The target is D-beta-hydroxybutyrate dehydrogenase from Pseudomonadota.

Target sequence: MIMTTGTDFHVGIVGLGSMGMGAARSCLRAGLSTWGADLNPQACANLLAEGACGAAASAREFAGVVDALVILVVNAAQVRQVLFGEDGVAHLMKPGGAVMVSSTISSADAQEIAAARR

Starting nanobody, numbered sequentially along the chain: QVQLVESGGGMVQPGGSLRLSCAASGFTFSEYSMSWVRRAPGKGPEWVSTIFDEDNATSYADSVKGRFTISRDNAKNTLYLQMNSLKPEDTALYYCTAFKLIPEGSYFILNTYWGQGTQVTVSS

Predicted starting complex, target first:
Amino acid sequence: MIMTTGTDFHVGIVGLGSMGMGAARSCLRAGLSTWGADLNPQACANLLAEGACGAAASAREFAGVVDALVILVVNAAQVRQVLFGEDGVAHLMKPGGAVMVSSTISSADAQEIAAARR
Amino acid sequence: QVQLVESGGGMVQPGGSLRLSCAASGFTFSEYSMSWVRRAPGKGPEWVSTIFDEDNATSYADSVKGRFTISRDNAKNTLYLQMNSLKPEDTALYYCTAFKLIPEGSYFILNTYWGQGTQVTVSS
């Protein structure tokens, strides 16, 4: 199977607190097709107003579309829950999708993932 | 060549039991976490249960807690799902999946394998 990315790279950000929103905005500035997930509806609305492709309470709504998922959480249990728990998204993601577990991501980090996956 | 082959499906009446098996080959089974995912007619995939490779911790969808039990036998490269107290809403094609996060510099690649599925039908 040849993994071919088009010219459009989709990235999803799980957690739109101050760091997650910053990461999402950096992805938007870098020209990446950006999606966000947060239980706070105001955070989702803000990201949409800034040009995101979508935002929702759960990453399940866009997991199948993204090429990379950035999970902004504080511990391994939260990562396992986001990916493999009851509301987990791993089974919805494209084969070979990138997962970044970090407290911070920059547009350079997002561009690195996009370039590696193109 | 990676293979995940599910078996043990069939027709059963409500309240009945089935045990699904998934035989794995072509990869180091013990290094992968394993899940059951089901797809009911007209619906998207629904996560059922996961058993993690590192600590054998298990988790279950609320809809199956107390009725289904996931387990694995690393010596036989086999994943199981014991399904008790079956209901019509459990009718679905049940897939065995394997997944591992592979380090790739500053991020991970989600490496996932899927079986072809085994049909479970619960009806009167």

All structures and outcomes here are computed predictions, untested by experiment.

## Step 1: I109V

Q: Does it matter if I109V shortens a side chain in the binder's CDR3?

A: The calculation is essentially indifferent, so the starting design stays. Ile109 rests against target Gly96, Ala98 and Arg117, while valine reaches only Gly96. The extra reach appears dispensable.

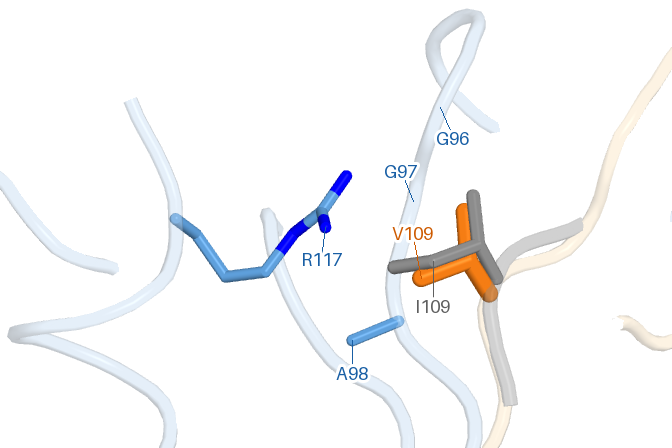
I109V, with the old side chain gray, the new one orange, and target Gly96, Gly97, Ala98 and Arg117 blue. Each close-up shows one of several predicted models, with close polar atoms joined by dashes; a bond that most other predictions lack is treated as absent in the text.

## Step 2: Y107I/I109Y

Q: What if two CDR3 residues trade places, as in Y107I/I109Y?

A: The swap is disfavored by the calculation. Binder Tyr107 had covered target Ala98, Met100 and Ile113, with Ile109 also meeting Ala98. The variant cannot be placed reliably, and neither mutation can be blamed separately.

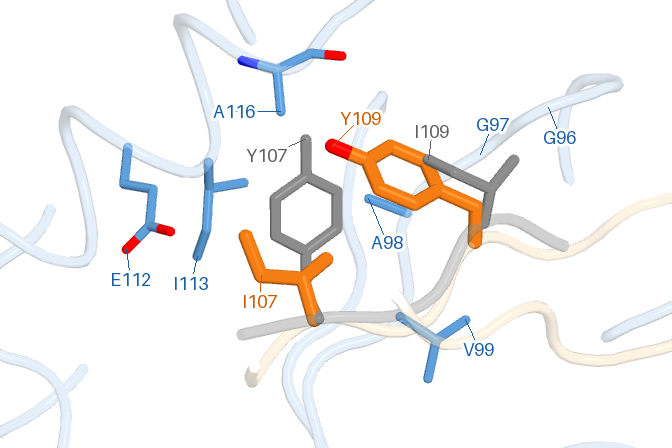
Y107I/I109Y near target Gly96, Ala98 and Ile113.

## Step 3: I109Q

Q: How does a polar amide fare in CDR3, with I109Q?

A: The calculation disfavors it. No dependable model of the complex emerges, but glutamine plausibly suits the surface at target Gly96 and Ala98 less well than a branched hydrocarbon does.

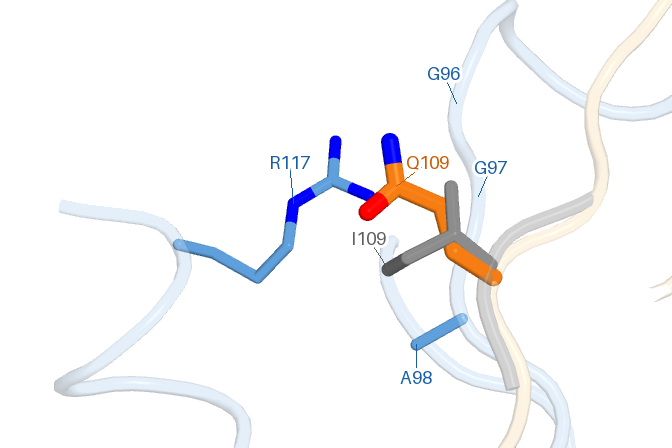
I109Q beside target Gly96, Ala98 and Arg117.

## Step 4: I109E

Q: And a negative charge there, with I109E?

A: This too is disfavored. Glutamate might in principle pair with target Arg117, which isoleucine touches, but the modelled arrangement is too uncertain to show that. The position seems to prefer a nonpolar residue.

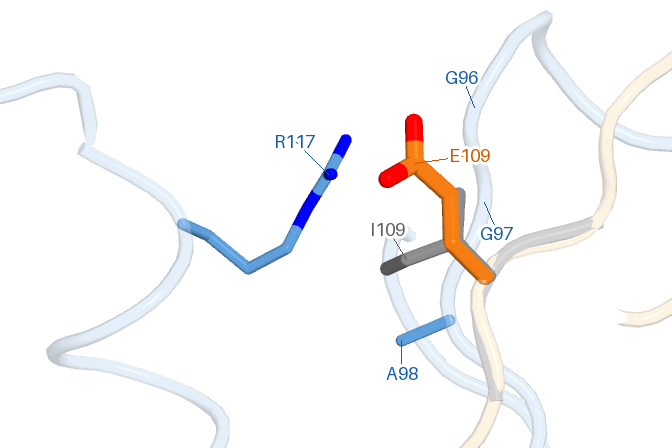
I109E beside target Gly96, Ala98 and Arg117.

## Step 5: S106M

Q: What happens when S106M lengthens a small CDR3 residue?

A: The calculation favors it, making this the best design so far. Serine only grazes target Met100 and Glu112, whereas methionine lies against Met100, Asp109 and Ile113. Its flexible chain may help by spanning the target's strand and helix.

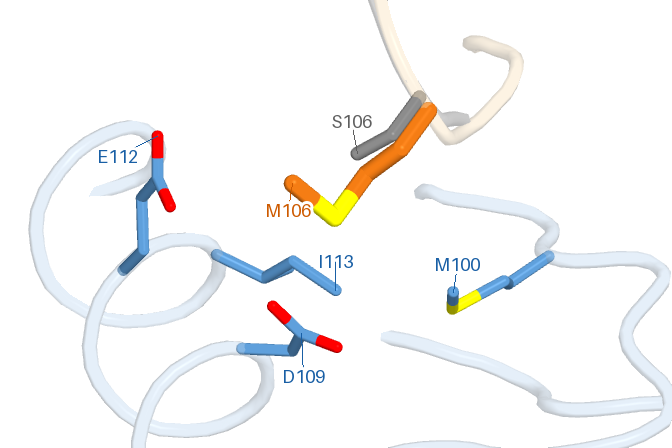
S106M with target Met100, Asp109, Glu112 and Ile113.

## Step 6: I109V

Q: With Met106 in the binder, does I109V behave differently?

A: Again the calculation has no real preference, and Ile109 stays. Valine now touches target Gly96 and Arg117 but misses Ala98, suggesting that this contact matters little.

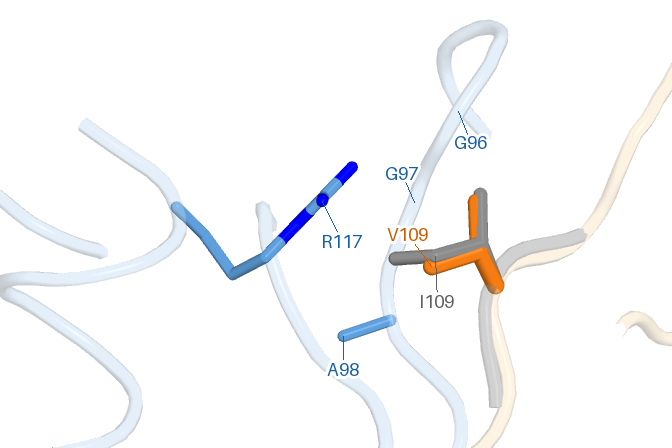
I109V near target Gly96, Ala98 and Arg117.

## Step 7: F52N

Q: What comes of replacing a CDR2 ring with an amide, in F52N?

A: The mutation is disfavored. Phe52 leans on target Arg80 and Phe84, while asparagine scarcely reaches Arg80. Binder Asp55 also loses its salt bridge to Arg80, so the ring may both cover the target and position that arginine.

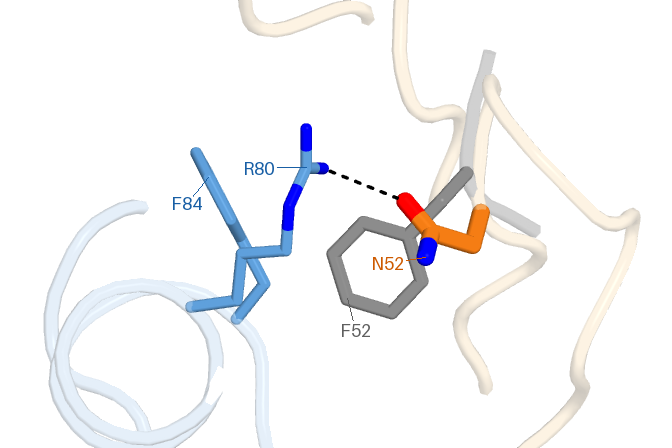
F52N with target Arg80 and Phe84.

## Step 8: F99L

Q: How does F99L, from aromatic to aliphatic in CDR3, compare?

A: It is favored by the calculation and carried forward. Both side chains meet target Phe84. Elsewhere, binder Glu54 gains a salt bridge to target Arg80, while binder Leu110 loses contact with Phe84 and Ala90. These mixed changes offer no clear explanation.

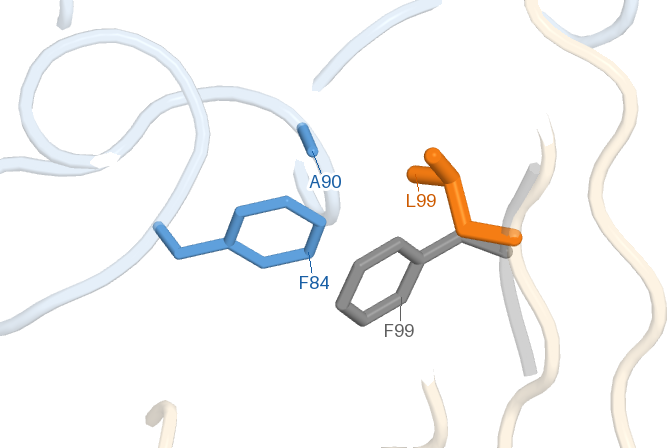
F99L with target Phe84 and Ala90.

## Step 9: L101D

Q: What does L101D, an acid in CDR3, do?

A: The calculation strongly disfavors it. Leu101 sits against target Val99, and with aspartate no trustworthy complex is predicted. Burying a charge against that nonpolar side chain is probably costly.

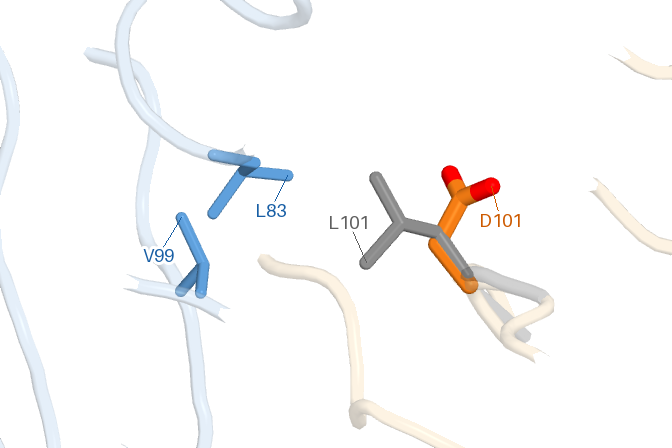
L101D with target Leu83 and Val99.

## Step 10: D55F

Q: Suppose D55F turns a CDR2 acid into an aromatic residue?

A: That is heavily disfavored. Asp55 forms a salt bridge with target Arg80, whereas phenylalanine finds no lasting partner. Charge pairing appears more useful here than hydrophobic bulk.

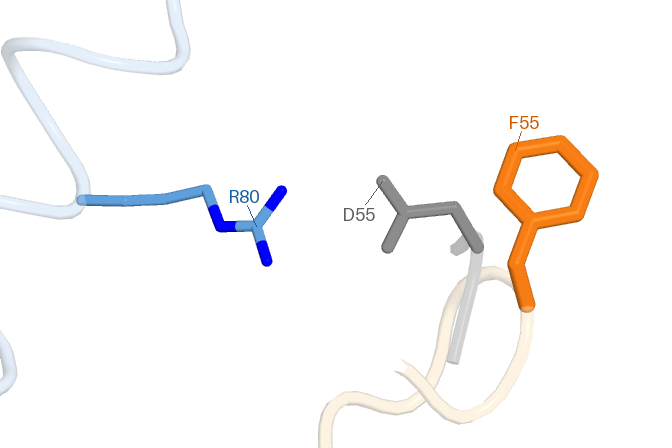
D55F with target Arg80.

## Step 11: L99Y/F108Y

Q: What follows when L99Y/F108Y adds two tyrosines to CDR3?

A: The pair is favored and enters the best design so far. Tyr99 retains leucine's contact with target Phe84 and extends to Ala90 and His91. Tyr108, like phenylalanine, touches target Val101 and shares a backbone hydrogen bond with Val99.

Binder Trp47, Leu110 and Thr112 gain contacts with target His91, Ala90 and Pro95, respectively, although binder Glu54 loses its salt bridge. Tyr99's wider coverage is suggestive, but neither mutation is tested alone.

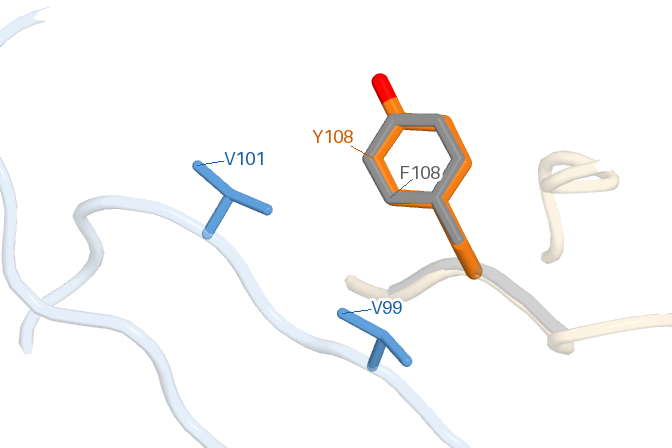
F108Y with target Val99 and Val101.

## Step 12: Y99S

Q: What if Y99S keeps a hydroxyl but removes the ring?

A: The calculation disfavors this by a wide margin. Serine still meets target Phe84, but not Ala90 or His91. Binder Met106 also parts from target Met100, and binder Thr112 from Pro95. A larger side chain here probably helps seat the whole loop.

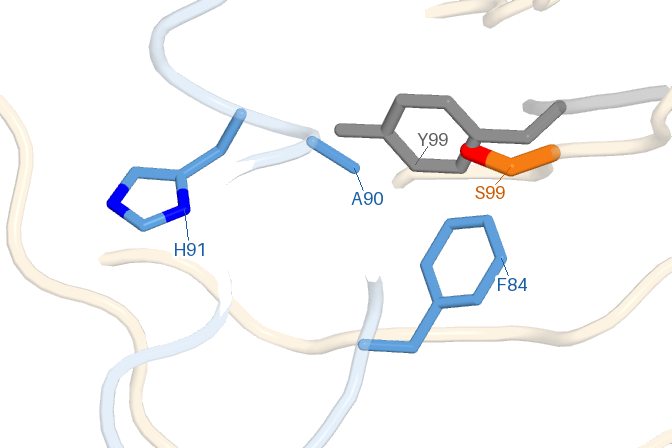
Y99S with target Phe84, Ala90 and His91.

## Step 13: I102T/M106D

Q: How does a more polar CDR3 fare, with I102T/M106D?

A: It comes out about level and is not kept. Neither residue at binder position 102 engages the target consistently, and Asp106 gives up methionine's contacts with target Met100, Asp109 and Glu112. The contacts do not explain the tie: either Met106 is dispensable in this setting or Thr102 compensates.

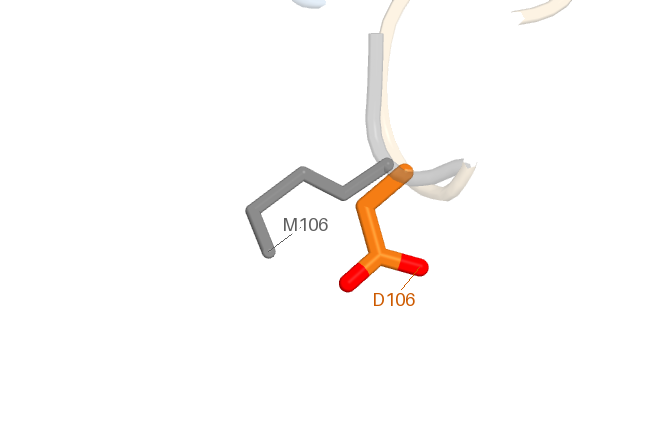
M106D, with the old binder laid onto the new pose and no target residue near enough to draw.

## Step 14: T112V

Q: Does T112V, exchanging a hydroxyl for a methyl in CDR3, make a difference?

A: Yes, it is disfavored. Thr112 rests on target Pro95, but valine holds no stable contact, and binder Met106 loses target Met100. Since the shapes are similar, the hydroxyl may support the loop's conformation.

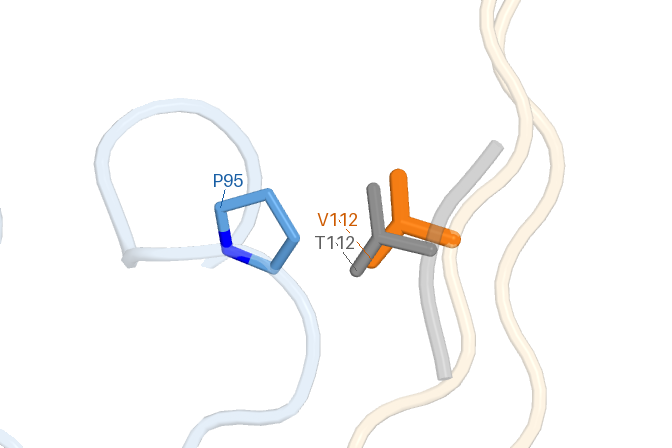
T112V with target Pro95.

## Step 15: Y107I

Q: What does the CDR3 mutation Y107I do alone?

A: The calculation disfavors it. Isoleucine keeps tyrosine's contacts with target Met100, Ile113 and Arg117 but loses Ala98. Although binder Glu104 gains a salt bridge to Arg117, that apparently cannot make up for the broad ring.

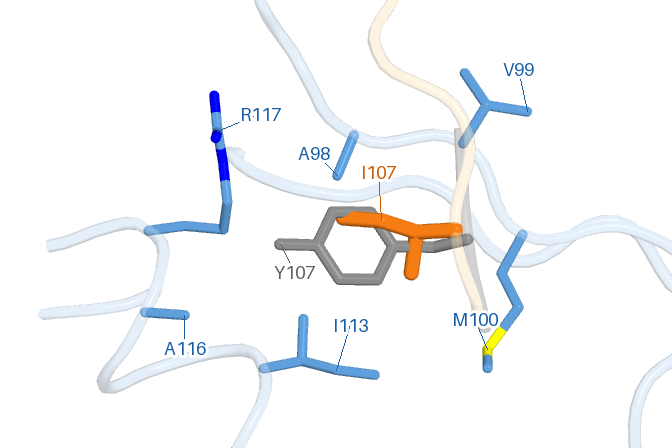
Y107I with target Ala98, Met100, Ile113 and Arg117.

## Step 16: Y108V/L110N

Q: What about Y108V/L110N, making one CDR3 residue smaller and another polar?

A: Together they are strongly disfavored. Binder Tyr108 had touched target Val101 and hydrogen-bonded to Val99; binder Leu110 had touched target Ala90 and Met93 and hydrogen-bonded to Gly96 and Gly97. Their replacements merely brush Val99 and Gly96, and binder Leu101 and Thr112 lose contacts too. The lost bonds join backbone to backbone, so the side chains probably hold that segment in place, though their shares cannot be separated.

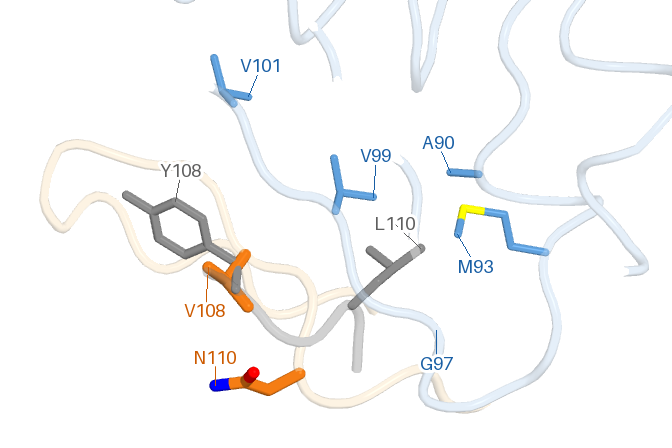
Y108V/L110N with target Ala90, Met93, Gly97, Val99 and Val101.

## Step 17: S33I

Q: What is the effect of S33I, a branched hydrocarbon in CDR1?

A: It is favored by the calculation and kept. Ser33 has no regular partner, whereas isoleucine reaches target Phe84. Binder Ile109 loses target Ala98, but fuller nonpolar coverage of Phe84 plausibly outweighs that.

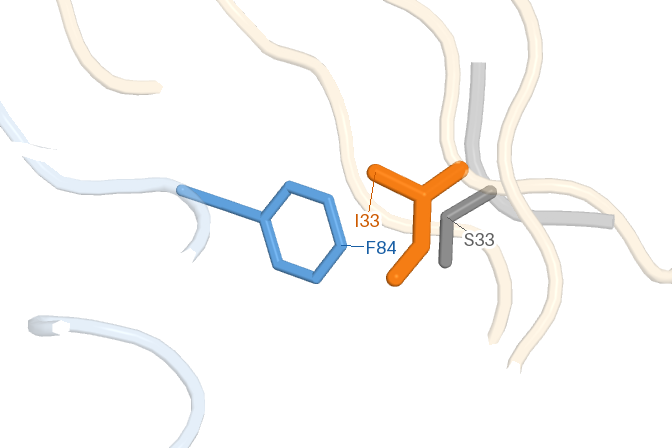
S33I with target Phe84.

## What this target wants

The best design overall carries S33I/F99Y/S106M/F108Y. The calculation strongly favors it over the start and predicts its interface with confidence.

Final sequence: QVQLVESGGGMVQPGGSLRLSCAASGFTFSEYIMSWVRRAPGKGPEWVSTIFDEDNATSYADSVKGRFTISRDNAKNTLYLQMNSLKPEDTALYYCTAYKLIPEGMYYILNTYWGQGTQVTVSS

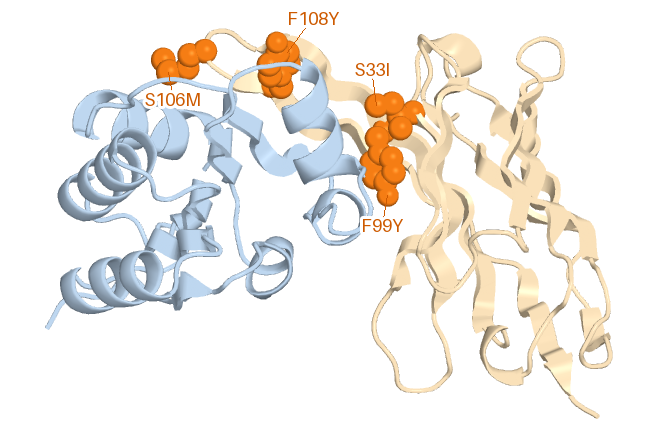
The final complex, with the target pale blue, the binder pale orange and side chains that differ from the start as orange spheres.

The predictions favor surrounding target Phe84 with nonpolar or aromatic side chains, here binder Ile33, Phe52 and Tyr99, while an acid at binder position 55 pairs with target Arg80. Tyr99 also reaches target His91, as do the framework residues Val37, Trp47 and Trp114, which these steps leave unvaried.

Along the target's Gly96 to Val101 strand, they favor backbone pairing through binder positions 108 and 110, occupied by an aromatic residue and leucine. Around these, the binder does best with nonpolar Leu101, aromatic Tyr107, isoleucine or valine at 109, and threonine at 112. Methionine is preferred to serine at 106, but may not be essential.

The predictions argue against glutamine or glutamate at binder position 109, asparagine at 52, isoleucine at 107 and valine at 112. They weigh most heavily against an acid at 101, serine at 99, phenylalanine in place of Asp55, and giving up the side chains of Tyr108 and Leu110 together.